Target: DUF2147 domain-containing protein

Target sequence: MKPCSLPIAAASLLALCWPAAASAEPYYGLWRNPKDSVRVRTHPCGARLCGTVEWANDKAKADAREGGTENLVGTELFRDFRPGKNDIWRGKVFVPDMNKTFSGTLTVTDGGGTLRARGCLFAGVGCKSQYWTRIDEAAPR

Starting minibinder: NNNNSPPQAFMELFRFYALQVMRELAAAGMLDLEDEEVVRYIIMEAMRRAKEEFFRHADFFGGAGDDDDD

Predicted starting complex, target first:
Amino acid sequence: MKPCSLPIAAASLLALCWPAAASAEPYYGLWRNPKDSVRVRTHPCGARLCGTVEWANDKAKADAREGGTENLVGTELFRDFRPGKNDIWRGKVFVPDMNKTFSGTLTVTDGGGTLRARGCLFAGVGCKSQYWTRIDEAAPR
Amino acid sequence: NNNNSPPQAFMELFRFYALQVMRELAAAGMLDLEDEEVVRYIIMEAMRRAKEEFFRHADFFGGAGDDDDD
């Protein structure tokens, strides 16, 4: 009868060879708009990317309230973003002052320091971009 | 928190301004929906006004360093 001998770690080594999944990590963080009137935290929302207002100045809150958004802090501005062609994230942008949601894109640039948020009125027509700046989380606000 | 779709948001803006332009033309005695040039003017002017409102109210998007990619 032949002795039965198995390598101790063969199955464990195969389990360790799984590739790491691609991550949206460069898109997560806290961002201020150019006027620093609104600060948005980008975060996962299921398999998607969302952005929620964490802080806004009094004027931004008043303007949003006049447009029909009573509580601007806690409101999602960036909604249901998914990676698209050329690694541009596509989703929806809520504009509180208009109480309307438009198509948009997000792109992280400058080594992760800048978030380009682009919204369009219709099918790539009437587009406007903003360049949001990452806030260092060691010194928030 | 509005749950409209982006096509719906555009159509609401366009309709609002198209009706506004039509009322202005009617008041001036110039509304004629069988005239192709009048219809073209209504569409183009309504689109222009909708774009202006979007740019005016996109402060959460707007600001210094604006870029028109299209």

All structures and binding outcomes here are computed predictions, not measurements.

## Variant 1

Problem: Does F10V+L13I+F60N make the binder stickier? Binder Phe10 rests on target Leu121 and Phe122, Leu13 on Met98, Lys100 and Phe102, while Phe60 only grazes the target.

Solution: No, it is predicted to be about equally sticky, so the starting design remains the parent. Asn60 hydrogen-bonds to target Lys59, Asp63 and Asp97, but Val10 loses Leu121 and Ile13 loses Met98. The polar gains may offset the lost packing.

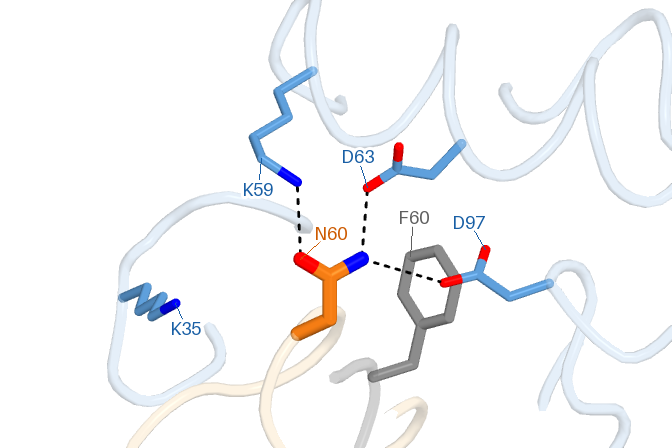
F60N, with the old side chain gray, the new one orange, and target Lys35, Lys59, Asp63 and Asp97 blue. The close-ups each come from a single predicted structure, whose polar contacts are dashed; the text goes by what most predictions agree on, which may be fewer bonds.

## Variant 2

Problem: How does F61W+A64W affect complex formation? Binder Phe61 lies against target Phe78, Val95 and Ala117; loop residue Ala64 has no lasting contact.

Solution: Complex formation is predicted to be strongly disfavoured, and the parent stays. No reliable binding arrangement emerges. Two bulky tryptophans may be hard to accommodate, but neither is tested alone.

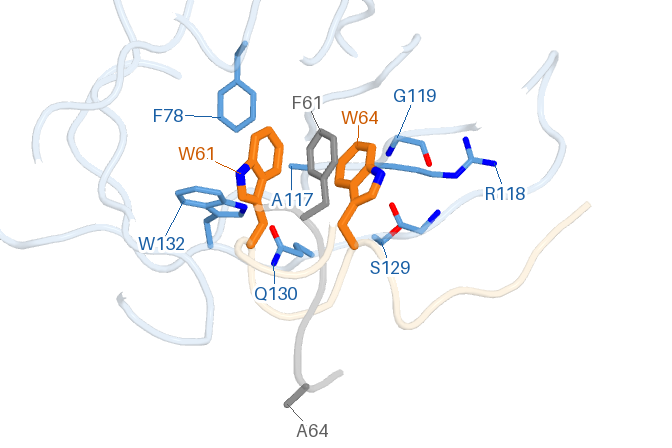
F61W+A64W overlaid on the parent's pose, near target Phe78, Ala117, Gln130 and Trp132.

## Variant 3

Problem: Is P6A+A58W+D66Q a gain, a loss or neutral for binding? Binder Pro6 touches target Lys92, Phe102 and Ser103. Ala58, in helix 2, brushes target Gln130, and Asp66 brushes Lys128 and Ser129.

Solution: A predicted gain, and the new parent. Trp58 nestles among target Val93, Val95, Ala117, Arg118, Gly119, Lys128 and Gln130, hydrogen-bonding to the Lys128 backbone. Filling this partly hydrophobic site probably matters most, since Ala6 loses Lys92 and Gln66 makes no stable contact, though the changes come together.

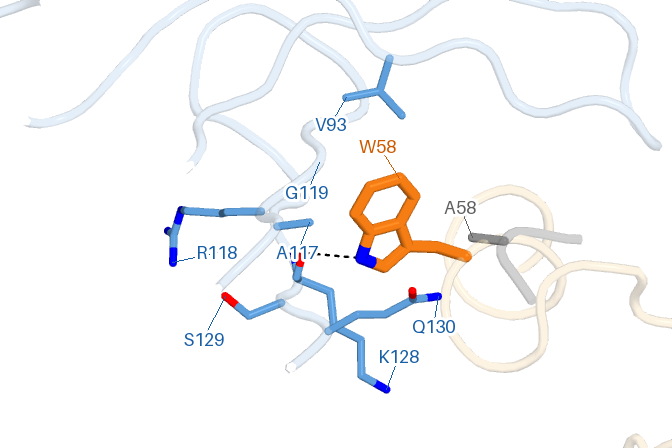
A58W among target Val93, Ala117, Arg118, Lys128 and Gln130.

## Variant 4

Problem: Does N2Y+W58Q make the binder stickier? Binder Asn2, in the N-terminal loop, skims target Arg79, while Trp58 sits between target Val93, Val95 and Lys128.

Solution: No, it is predicted to be far less sticky, and both changes are dropped. The binder cannot be placed with confidence. Glutamine can hydrogen-bond but lacks tryptophan's broad ring, a plausible cause, although Tyr2 may contribute.

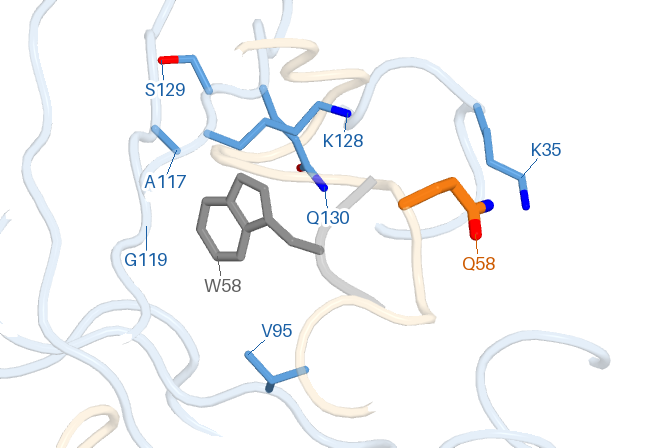
W58Q overlaid on the parent's pose, near target Val95, Lys128 and Gln130.

## Variant 5

Problem: What does A9G do to complex formation? Binder Ala9, in helix 1, leans on target Lys100 and Phe102.

Solution: Complex formation is predicted to be favoured, and Gly9 is carried forward. Its backbone hydrogen-bonds to that of target Thr101. Binder Pro7 now reaches target Phe102 and Phe122, and Ala50 reaches Leu121, though Ala6 loses Phe102. Removing the methyl group probably lets the backbones approach more closely.

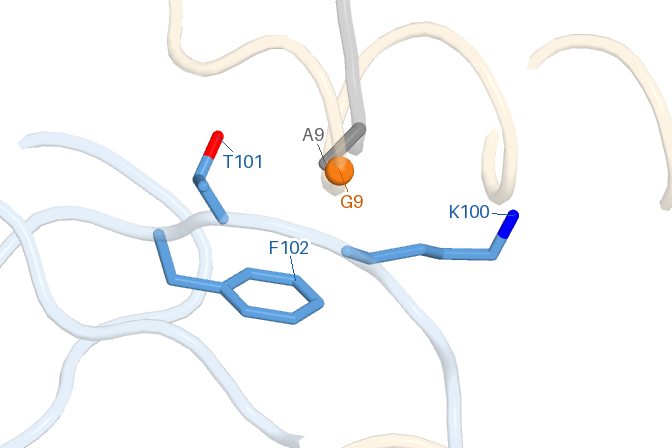
A9G beside target Lys100, Thr101 and Phe102.

## Variant 6

Problem: Is F10I+F54T+Q66K a gain, a loss or neutral? Binder Phe10 contacts target Leu121 and Phe122, and Phe54 covers Phe102, Gly119, Cys120 and Leu121. Binder Gln66 now pairs backbones with target Ser129 and touches Tyr131.

Solution: A large predicted loss, so the parent stands. With no dependable pose, the cause is uncertain, but removing two aromatic rings from one hydrophobic patch is a likely reason.

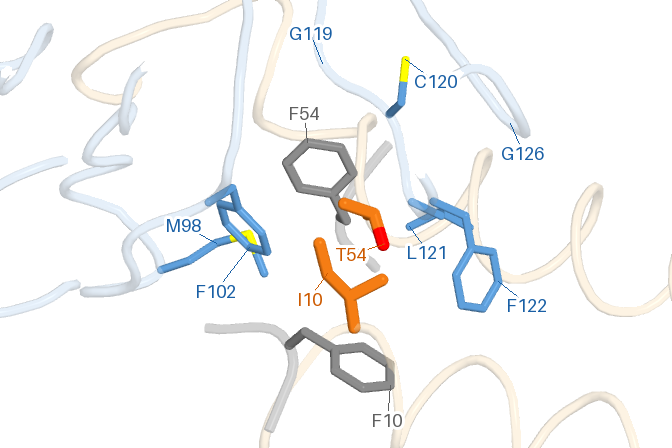
F10I+F54T near target Phe102, Cys120, Leu121 and Phe122.

## Variant 7

Problem: Does A64R+D70L make the binder stickier? Ala64 and Asp70 lie in the binder's C-terminal tail, and neither holds a target contact.

Solution: No, predicted stickiness is about the same, and the parent is kept. Arg64 and Leu70 find no lasting partners either, so their altered charge and shape presumably matter little.

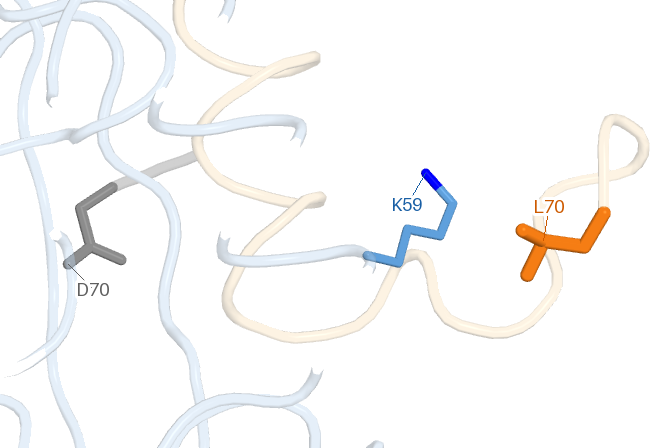
D70L, with target Lys59.

## Variant 8

Problem: How does P7L+W58T+F61S affect complex formation? Binder Pro7 touches target Phe102 and Phe122, and Trp58 fills the site by Val93 and Val95. In this parent, binder Phe61 meets target Val38, Leu77, Pro96 and Trp132, and its backbone bonds to Asn33.

Solution: Complex formation is predicted to be heavily disfavoured, and the variant is discarded. No convincing pose remains. Threonine and serine are probably too small and polar to replace two rings, though the blame cannot be apportioned.

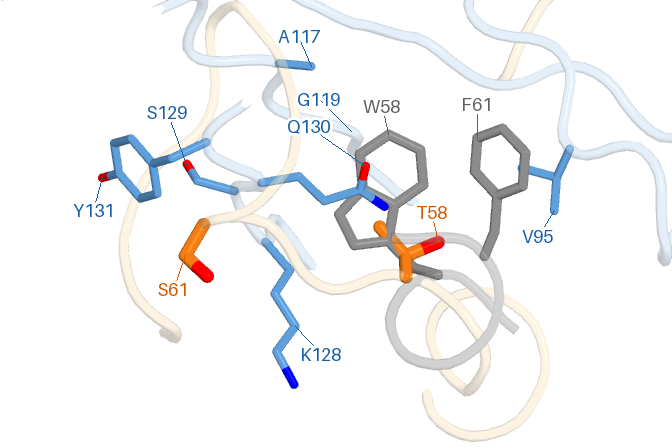
W58T+F61S overlaid on the parent's pose, near target Val95, Lys128 and Gln130.

## Variant 9

Problem: Is W58Q+D68Y a gain, a loss or neutral? Binder Trp58 lies against target Val93, Val95 and Lys128. Tail residue Asp68 forms salt bridges with target Arg116 and Arg118 and a hydrogen bond with Ser129.

Solution: A large predicted loss, leaving the parent in place. The pose is again unreliable. Gln58 is the common factor with variant 4, although removing an acid beside two arginines may also hurt.

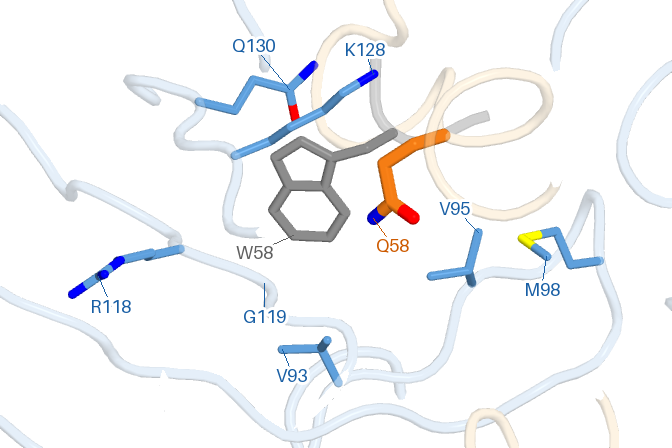
W58Q among target Val93, Val95, Arg118 and Lys128.

## Variant 10

Problem: Does W58I+G63W make the binder stickier? Binder Trp58 both packs into its site and hydrogen-bonds to target Lys128 and Gln130; Gly63 just reaches target Lys35.

Solution: No, it is predicted to be much less sticky and is not kept. Ile58 touches only target Lys128, and Trp63 rests on Lys35. Hydrophobicity alone seems insufficient at position 58, as isoleucine lacks tryptophan's reach and ring NH, though Trp63 could share the blame.

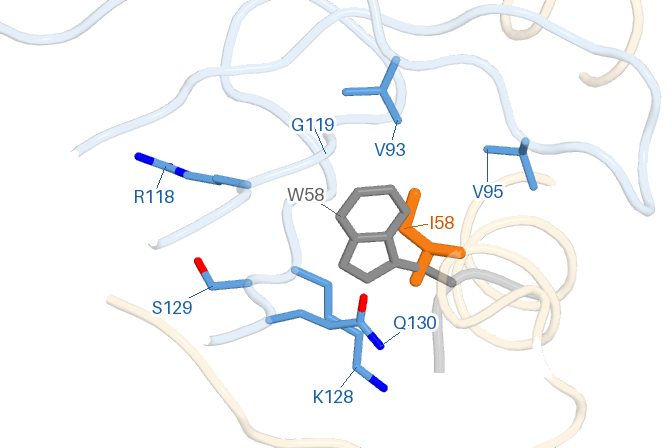
W58I near target Val93, Val95, Lys128 and Gln130.

## Variant 11

Problem: What does W58K+F61S+D68W do to complex formation? Binder Trp58 contacts target Val93 and Val95, Phe61 meets Leu77 and Pro96, and Asp68 pairs with Arg116 and Arg118.

Solution: Complex formation is predicted to be sharply disfavoured, so the parent continues. No trustworthy arrangement is found. Placing a charge beside the target's valines while giving up a second ring and the salt bridges plausibly costs too much.

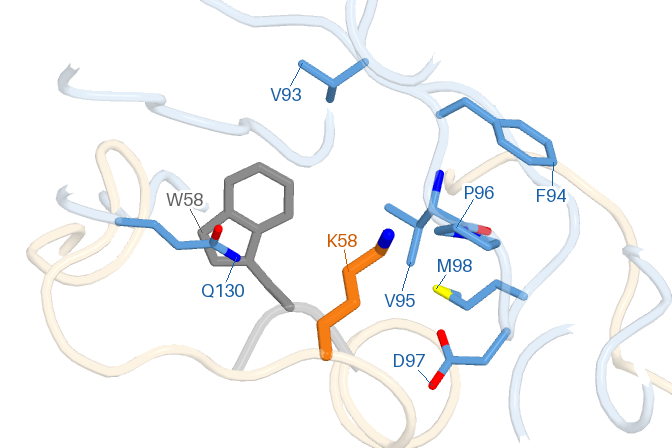
W58K overlaid on the parent's pose, near target Val93, Val95 and Gln130.

## Variant 12

Problem: Is F60N+F61L a gain, a loss or neutral? Near the end of helix 2, binder Phe60 lies against target Asp63 and Asp97, and Phe61 against Val38, Leu77, Pro96 and Trp132.

Solution: A predicted gain, and both changes enter the parent. Asn60 hydrogen-bonds to both aspartates and, through its backbone, to target Lys35. Leu61 retains target Pro96 and the backbone bond to Asn33. An amide probably suits these acids better than a phenyl ring does. Yet variant 1 carries Asn60 with no net benefit, so the accompanying changes may matter.

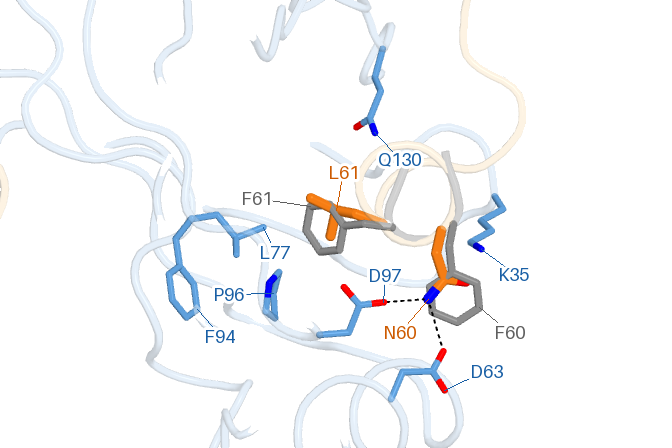
F60N+F61L beside target Lys35, Asp63, Pro96 and Asp97.

## Variant 13

Problem: Does F54V+H57Q make the binder stickier? In helix 2, binder Phe54 covers the target patch around Phe102 and Leu121, while His57 touches target Met98 and hydrogen-bonds to Asp97.

Solution: No, it is predicted to be far less sticky, and the parent is retained. The binder has no well-defined placement. Valine may be too short to span the patch, though losing the histidine could also count.

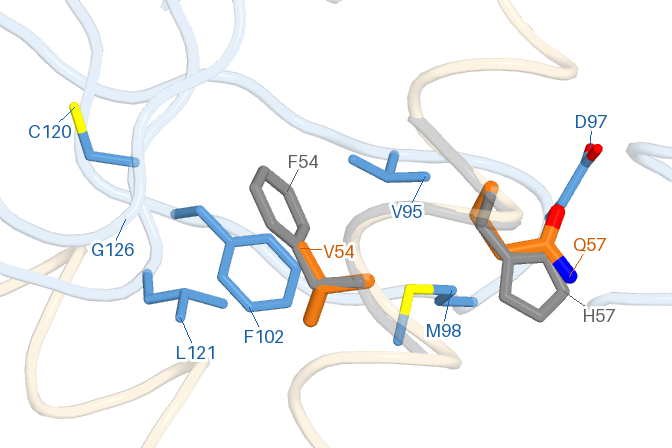
F54V+H57Q near target Asp97, Met98, Phe102 and Leu121.

## Variant 14

Problem: How does F54L+G62F affect complex formation? Binder Phe54 spans target Phe102, Gly119, Cys120 and Leu121; Gly62 only skims Asn33, Pro34, Lys35 and Gln130.

Solution: Complex formation is predicted to be disfavoured, and neither change is kept. Leu54 holds target Phe102 and Leu121 but loses Gly119 and Cys120, while Phe62 adds packing against Leu77, Gln130 and Trp132. Leucine seems only a partial substitute for the flat ring, and extra contacts elsewhere need not compensate.

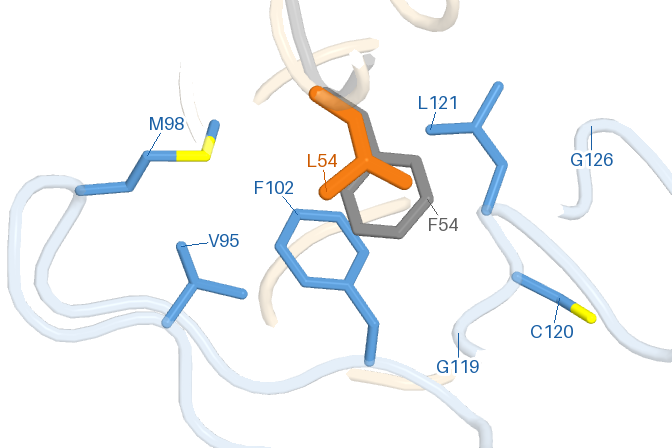
F54L near target Phe102, Gly119, Cys120 and Leu121.

## Variant 15

Problem: Is Q66D a gain, a loss or neutral? Binder Gln66, in the tail, shares a backbone hydrogen bond with target Ser129 and touches Tyr131.

Solution: It is predicted to be neutral, so Gln66 stays. Asp66 has no persistent contact, and binder Asp68 loses its packing against target Lys128. These particular contacts apparently contribute little.

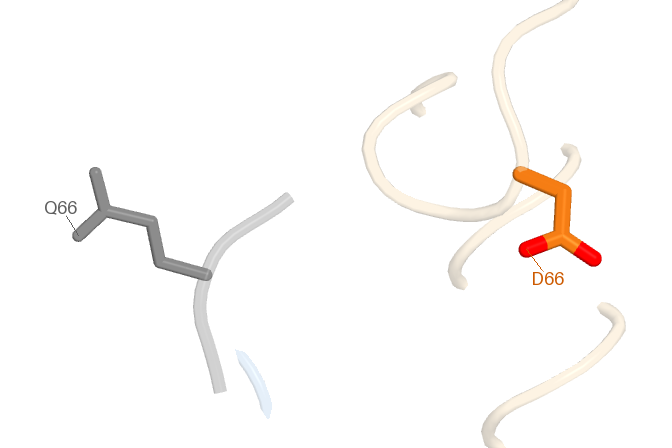
Q66D, with no target residue near enough to draw.

## Variant 16

Problem: Does P7E+D69Q make the binder stickier? Binder Pro7, in helix 1, rests on target Phe102 and Phe122; tail residue Asp69 has no regular partner in this parent.

Solution: Yes, it is predicted to be stickier, and both changes are kept. Neither new residue holds a contact, so their own interactions do not explain the result. The neighbouring loop may settle better: binder Asn4 gains a backbone hydrogen bond to target Lys92, and Ala6 touches Lys92 and pairs backbones with Ser103.

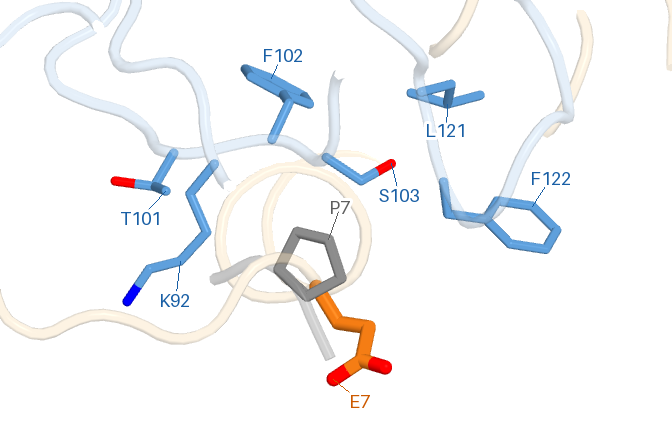
P7E near target Lys92, Phe102, Ser103 and Phe122.

## The resulting design

The best design overall is variant 16, which carries P6A+P7E+A9G+A58W+F60N+F61L+D66Q+D69Q and is predicted to bind far better than the start, with a confidently modelled interface.

Final sequence: NNNNSAEQGFMELFRFYALQVMRELAAAGMLDLEDEEVVRYIIMEAMRRAKEEFFRHWDNLGGAGQDDQD

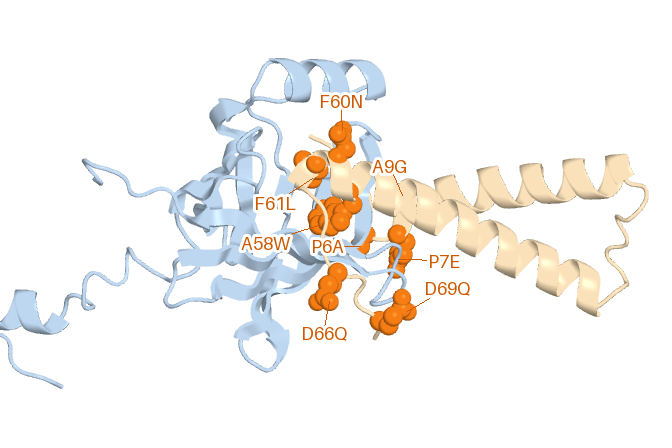
The final complex, with the target pale blue, the binder pale orange and side chains that differ from the start as orange spheres.

## What this target wants

The predictions favour two aromatic anchors on binder helix 2: tryptophan at 58, against target Val93, Val95 and Lys128, and phenylalanine at 54, across target Phe102 and Gly119 to Leu121. Every variant replacing either fares worse, although each includes other changes. Binder Phe10 and Leu13 extend the hydrophobic surface, and His57 bonds to target Asp97.

Around this core, the predictions favour glycine at binder position 9, close to the backbone of target Thr101, and Asn60 together with Leu61, putting an amide by target Asp63 and Asp97 and a nonpolar group by Pro96. Binder Glu7 and Gln69 help as a pair, perhaps indirectly. An acid at 68 appears to suit target Arg116 and Arg118, whereas A64R+D70L and Q66D suggest some freedom elsewhere in the tail.

The predictions argue against smaller or more polar replacements for either anchor and against the tryptophan pair at 61 and 64. Serine at 61 and aromatics at 68 are also suspect, though they appear only alongside the loss of Trp58.